The target is a bacterial histidine-containing phosphotransfer (HPt) domain protein.

Target sequence: MTDRFRQERIKNYLLNQFNLPAEQIETMIPGFITSLADHLAKLEEAFHGGDLEKLGRAGHTIKGALLNLGLHECADLAYEIEKKGKKQQGDSELERLFVTLRDTLQPYLQ

Starting binder sequence: DRAVREVTQSFRDAMASDATSDELVDLVMALGSVILKLEARLRADPGGEDAGTIRRDIASLKAQLKTVFRRHLEKTAQ

Folding the sequences together gives this model.
């Protein structure tokens, strides 16, 4: 199910943050969504694989992508995951953070 | 400054080649990241010695960003 309201949020953020032409932003939105989905898949792979260093790096990467798209709440979650990975803290809170991030992002990726 | 030079080189390389849509998306993300960092530095010290250079770099990177978006539009129109 496509969520035009959520894609419009990303579009409006990019228009205001970078002063870009609307038509050009619209053509790139599918690419941004695909890129974000790929970053989430890599984060999930690292999470399930138990490789906390890889998880920290993947968390850092998706955080940057989320900030670029104006998804600041999701970026905060990604930052917490990055910190847990770098501190080698593979605990139940890390699982909660990952599940929350994934579930929050899911509507954007449809 | 180093980040500005590196991303500008990536931009030049992409414009000189037949960069894929995925490569252009990655380049937008790289340009955006550097712009956001420079804007944060400017907000932290708007009267600093480097403020003029930072403003010029931001303007240059935003122009590069516009070019990448236009190139992507042209590629998807084919």
């Amino acid at each position: 199910m496509t969520d035009r309201f959520r894609q419009e949020r990303i579009k409006n953020y990019l228009l205001n943050q970078f002063n870009l032409p609307a038509e050009q932003i619209e053509t790139m939105i599918p690419g941004f969504i695909t890129s974000l989905a790929d970053h989430l898949a890599k984060l999930e792979e690292a999470f399930h694989g138990g490789d906390l260093e890889k998880l920290g790096r993947a968390g850092h990467t998706i955080k940057g992508a989320l900030l670029n798209l104006g998804l600041h709440e999701c970026a905060d979650l990604a930052y917490e995951i990055e910190k847990k990975g770098k501190k080698q803290q593979g605990d139940s809170e890390l699982e909660r953070l990952f599940v929350t991030l994934r579930d929050t992002l899911q509507p954007y990726l449809q | 400054d180093r980040a500005v030079r590196e991303v500008t080189q990536s931009f030049r390389d992409a414009m000189a080649s037949d960069a894929t849509s995925d490569e252009l998306v990655d380049l937008v993300m790289a340009l955006g990241s550097v712009i956001l960092k420079l804007e944060a530095r400017l907000r932290a010290d708007p009267g600093g010695e480097d403020a003029g250079t930072i403003r010029r770099d931001i303007a240059s990177l935003k122009a590069q960003l516009k070019t990448v978006f236009r190139r992507h539009l042209e590629k998807t129109a084919q």

All structures and outcomes described here are computational predictions, untested by experiment.

The first round makes two substitutions in the binder, V28A and K62S. V28, in helix 2, rests against target M28 and F32, while K62, in helix 3, only grazes target Q17 and F18. The variant is far superior by the score and becomes the template, the design on which further substitutions are made. A28 keeps the contact with F32, and S62 has no stable partner. A smaller side chain may let helix 2 settle more comfortably, but neither substitution can be credited alone.

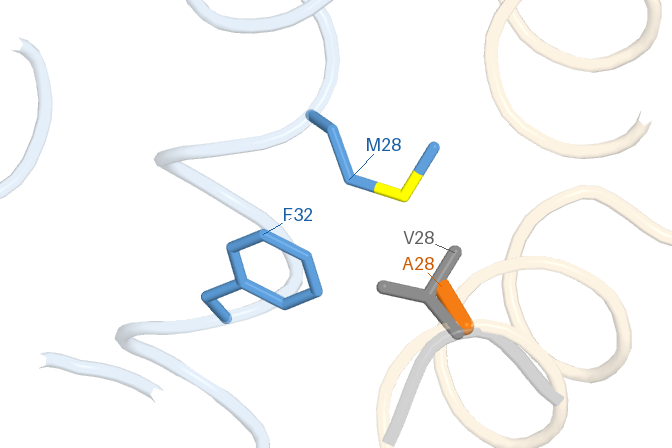
V28A beside target M28 and F32, with the old side chain in gray, the new one in orange and target residues in blue. These views use one predicted model apiece and draw its polar contacts as dashes; the description keeps to bonds found in a majority of the models.

Next, H72K replaces a helix 3 histidine that lies against target M28. By the score, the result is inferior, and the histidine stays. Lysine still reaches M28, but a flexible, charged chain probably covers the methionine less well than a flat ring.

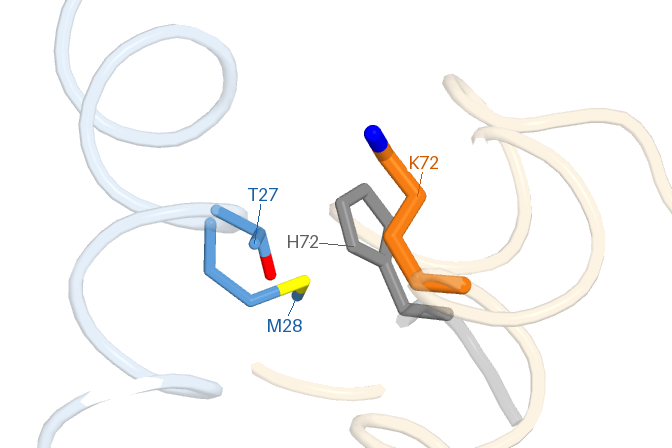
H72K with target T27 and M28.

K66A shortens a helix 3 lysine that leans on target L20. This variant is inferior by the score and is set aside. Alanine only brushes target L20 and Q24, suggesting that the hydrocarbon stem of lysine supplies useful packing against the loop leucine.

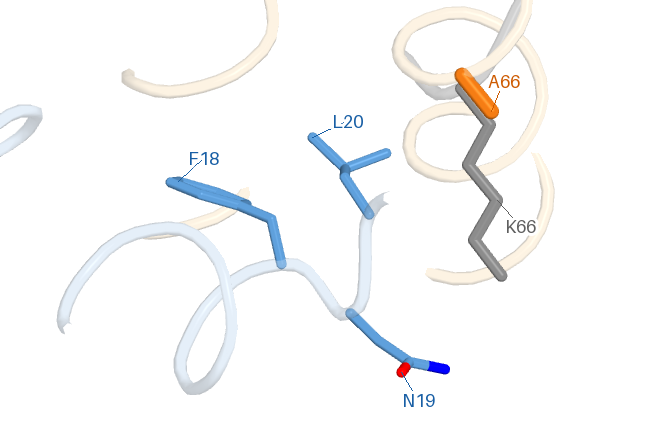
K66A near target F18, N19 and L20.

In round four, V25Y puts an aromatic ring where a helix 2 valine meets target M28, G31 and F32. It proves far inferior by the score, leaving the template unchanged. The binder can no longer be placed reliably on the target. Glycine lets a neighboring helix approach closely, so there is probably too little room over G31 for tyrosine.

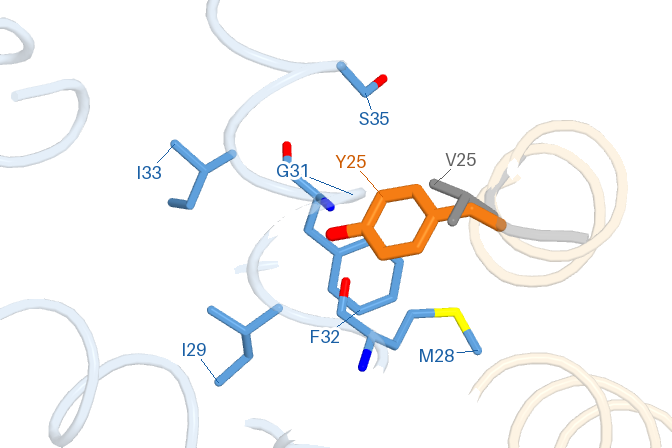
V25Y laid onto the template's pose, with target residues including M28, G31, F32 and S35.

Round five pairs R71V with L73A in helix 3. R71 has no lasting contact with the target, whereas L73 touches target Q24 and T27. The pair is far superior by the score, and both substitutions enter the template. V71 stays out of the interface, A73 only skims the leucine's former partners, and binder T76 now meets target T27. Removing bulk may let this end of the helix lie closer, although R71V could also contribute.

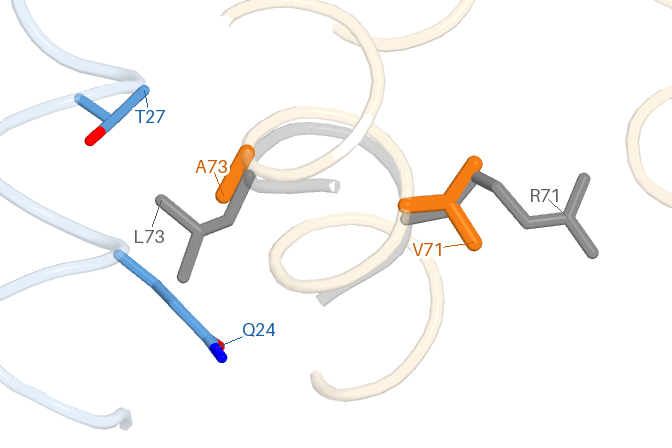
L73A and R71V with target Q24 and T27.

M29F alters a helix 2 residue that contacts target F32, A65 and N68 and makes a backbone hydrogen bond to N68. The score is essentially level, so the template keeps methionine. Phenylalanine preserves these interactions and also reaches target L69. The site appears to accept either large hydrophobic side chain.

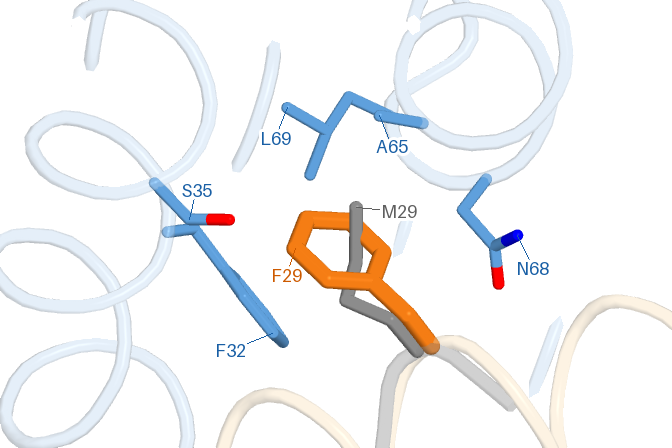
M29F among target F32, S35, A65, N68 and L69.

V25L and L36V are then made together in helix 2. V25 sits against target M28, G31 and F32, and L36 against target Q17, F18 and L67. Far inferior by the score, the variant is dropped. No dependable binding arrangement is predicted. Leucine may crowd the first site, valine may fall short at the second, or both.

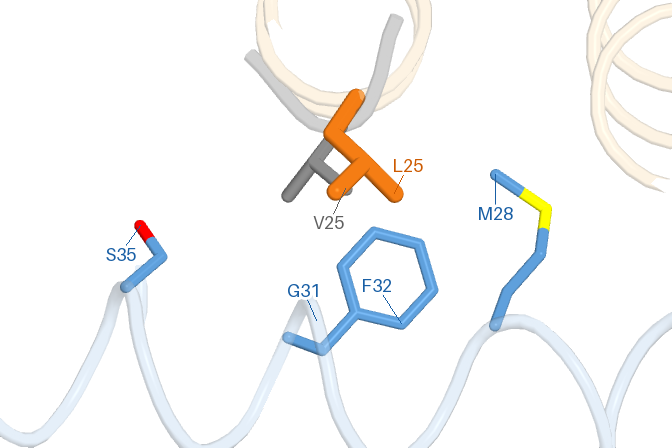
V25L with target M28, G31, F32 and S35.

Round eight tries H72T. In the current template, this histidine touches both target T27 and M28. The substitution is far inferior by the score and is not kept. Threonine retains only M28, and binder V25 loses its own contact with that methionine. The histidine ring may therefore help organize the packing around M28.

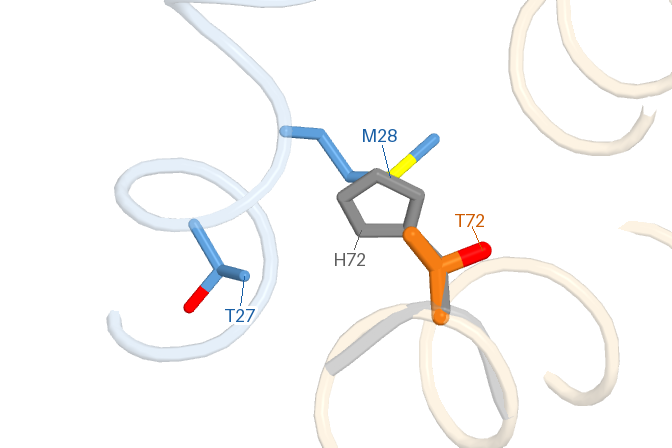
H72T beside target T27 and M28.

L36N and H72F change the leucine on target Q17, F18 and L67 and the histidine on target T27 and M28. The score ranks this combination far inferior, and the template stands. With no reliable placement, contacts cannot show which substitution is responsible, though polar asparagine is a plausible mismatch for a largely hydrophobic patch.

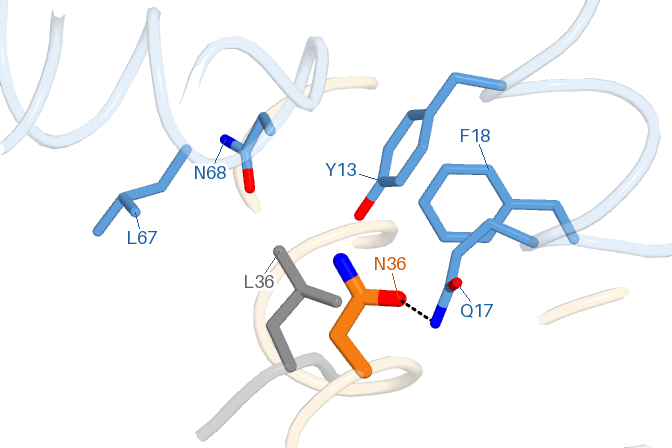
L36N among target Y13, Q17, F18, L67 and N68.

Round ten combines L36Q, at the same site, with L65P, which replaces a helix 3 leucine lying on target F18 and L20. The variant is far inferior by the score, so both leucines remain. Its position on the target is uncertain. Glutamine adds polarity near F18, and proline, lacking a backbone amide hydrogen, may disrupt helix 3.

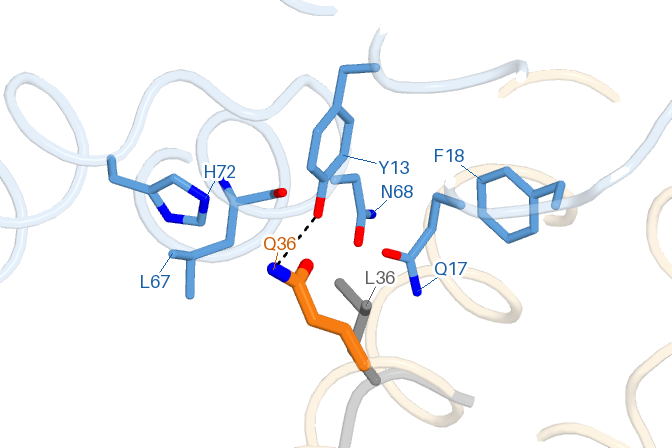
L36Q with target residues including Q17, F18, L67 and N68.

V25I adds a single carbon to the valine facing target M28, G31 and F32. The outcome is inferior by the score, and valine is retained. Isoleucine keeps the same partners, but binder H72 and T76 both lose target T27. Even a little extra bulk here seems to shift the binder enough to affect helix 3.

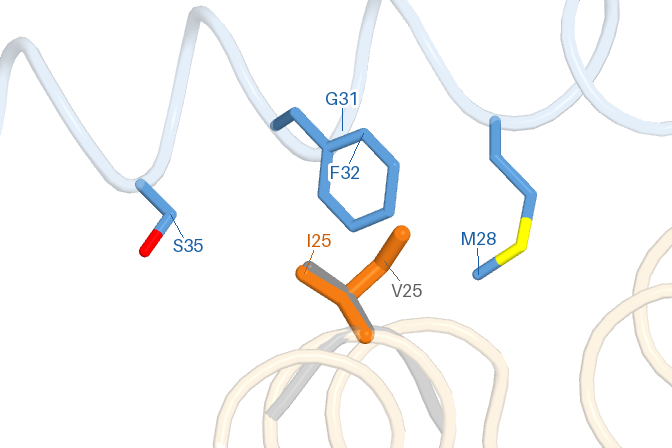
V25I against target M28, G31, F32 and S35.

The following round joins L36T to E39Y. L36 contacts target Q17, F18 and L67, and E39, a turn further along helix 2, hydrogen bonds to Q17. By the score the pair is far inferior, and it is discarded. T36 makes only glancing contact with target Q17, F18 and N68, while Y39 grazes Q17 without a hydrogen bond. Either loss could account for the decline.

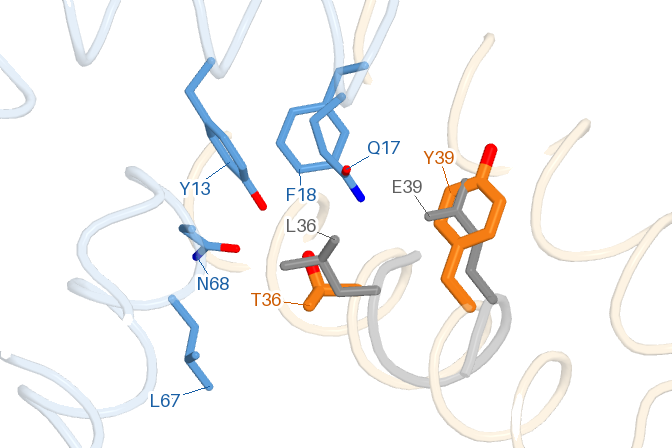
L36T and E39Y with target Y13, Q17, F18, L67 and N68.

I35K and E39K place two lysines in helix 2, where I35 covers target F18 and E39 bonds to target Q17. This design is far inferior by the score and goes no further. K39 still hydrogen bonds to Q17, but K35 scarcely engages the target. Binder L36 also loses target F18, and binder L65 loses target L20. Added charge probably unsettles this hydrophobic cluster.

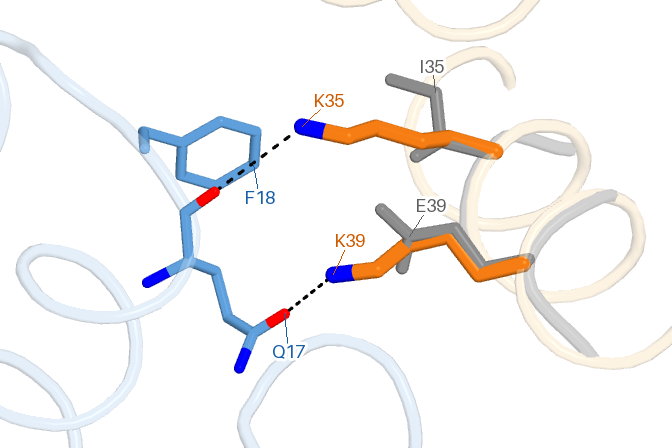
I35K and E39K beside target Q17 and F18.

Round fourteen makes V25F, at the valine over target M28, G31 and F32, and A73L, at the alanine that skims target Q24 and T27. The result is far inferior by the score, and neither is adopted. The prediction yields no trustworthy complex. Crowding at position 25 would agree with the tyrosine result, and the restored leucine may add to it.

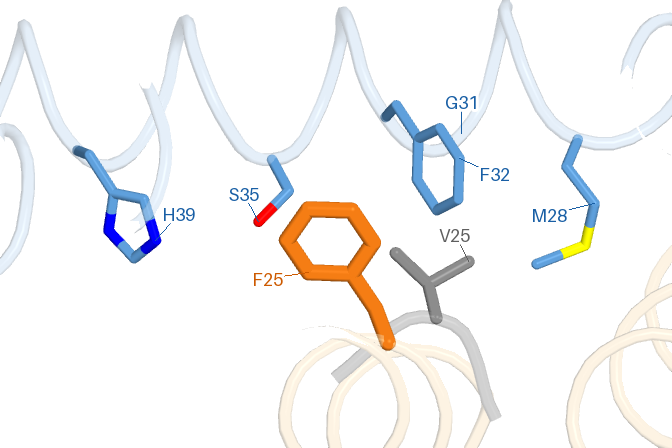
V25F with target M28, G31, F32, S35 and H39.

A28L and F69L enlarge one side chain and shrink another. A28 touches target F32, while F69, in helix 3, spans target L20, Q24, I25, M28 and F32. The exchange is far inferior by the score, so the template holds. Binder L28 gains target M28 and binder A73 settles on target Q24, but the new L69 misses target F32, and binder H72 and T76 leave target T27. Bulk added on helix 2 apparently cannot replace the ring on helix 3.

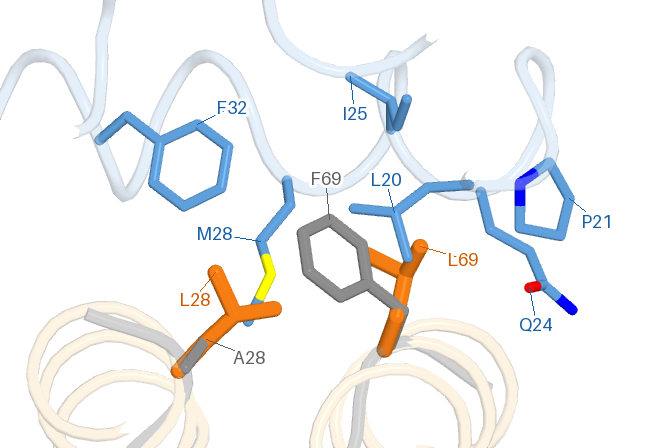
F69L and A28L among target L20, P21, Q24, I25, M28 and F32.

In round sixteen, D26Q changes a helix 2 aspartate that lightly touches target S35, and L36F changes the leucine on target Q17, F18 and L67. The variant is inferior by the score and is not carried forward. Q26 forms a hydrogen bond to S35, but F36 keeps only L67. The lost packing may outweigh the new bond.

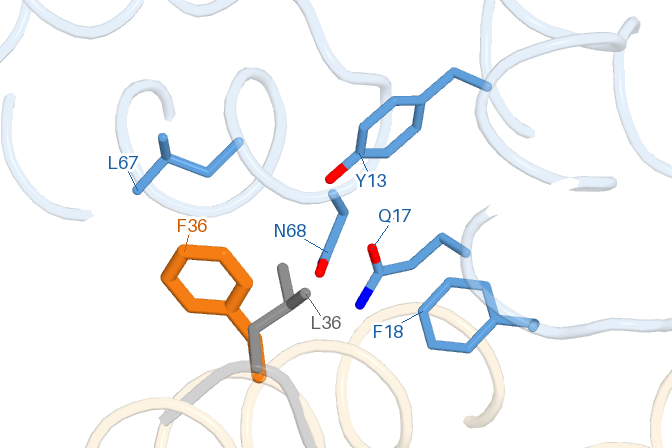
L36F near target Y13, Q17, F18, L67 and N68.

G32M gives a side chain to a helix 2 glycine that hardly touches target F18 and N68. It is superior by the score and joins the template. The methionine packs against target F18, F32 and N68. Its flexible, nonpolar chain likely fills a gap between the two aromatic rings, and replacing glycine may also steady the helix.

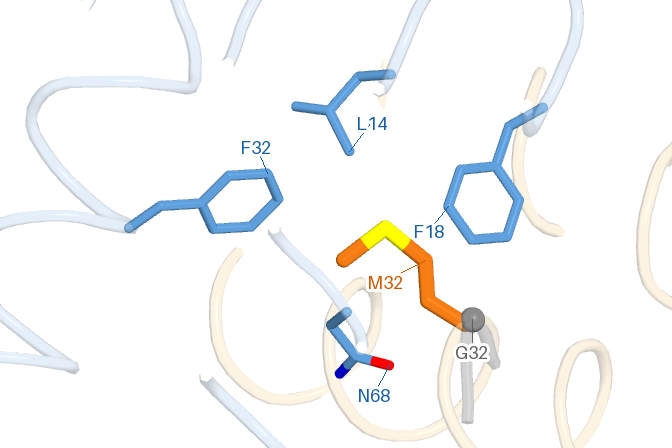
G32M with target L14, F18, F32 and N68.

The best design overall carries V28A, G32M, K62S, R71V and L73A. It is far superior to the start by the score, and its interface is predicted with confidence.

Final binder sequence: DRAVREVTQSFRDAMASDATSDELVDLAMALMSVILKLEARLRADPGGEDAGTIRRDIASLSAQLKTVFRVHAEKTAQ

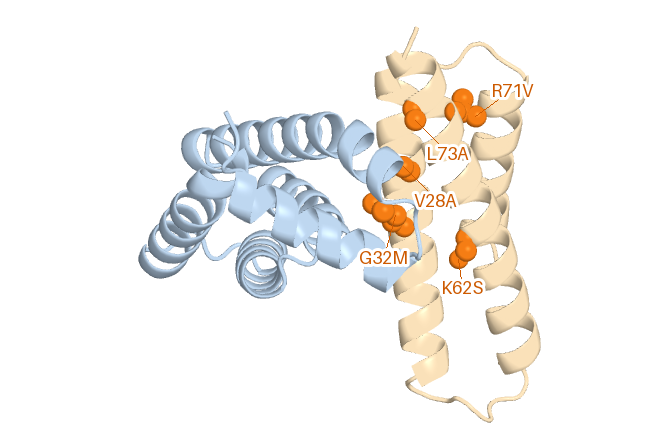
The whole final complex, with the target in pale blue, the binder in pale orange and side chains that differ from the start as orange spheres.

The predictions favor a binder that covers target F18, L20, M28 and F32 with closely fitted, mostly hydrophobic side chains. On binder helix 2, this means valine at 25, methionine or phenylalanine at 29, methionine at 32, isoleucine at 35 and leucine at 36. Binder E39 hydrogen bonds to target Q17, and binder M29 and S33 make backbone hydrogen bonds to target N68. On helix 3, the favored residues are L65, the long K66, the aromatic F69 and H72, with T76 reaching target T27. Alanine is favored at binder positions 28 and 73, although that evidence comes only from paired substitutions.

The predictions disfavor side chains larger than valine at binder position 25, alanine at 66, and lysine or threonine at 72. Paired substitutions also argue, less directly, against replacing binder L36 or F69, placing charge at 35, or putting proline at 65. Added bulk is favored where there appears to be room for it, between target F18 and F32.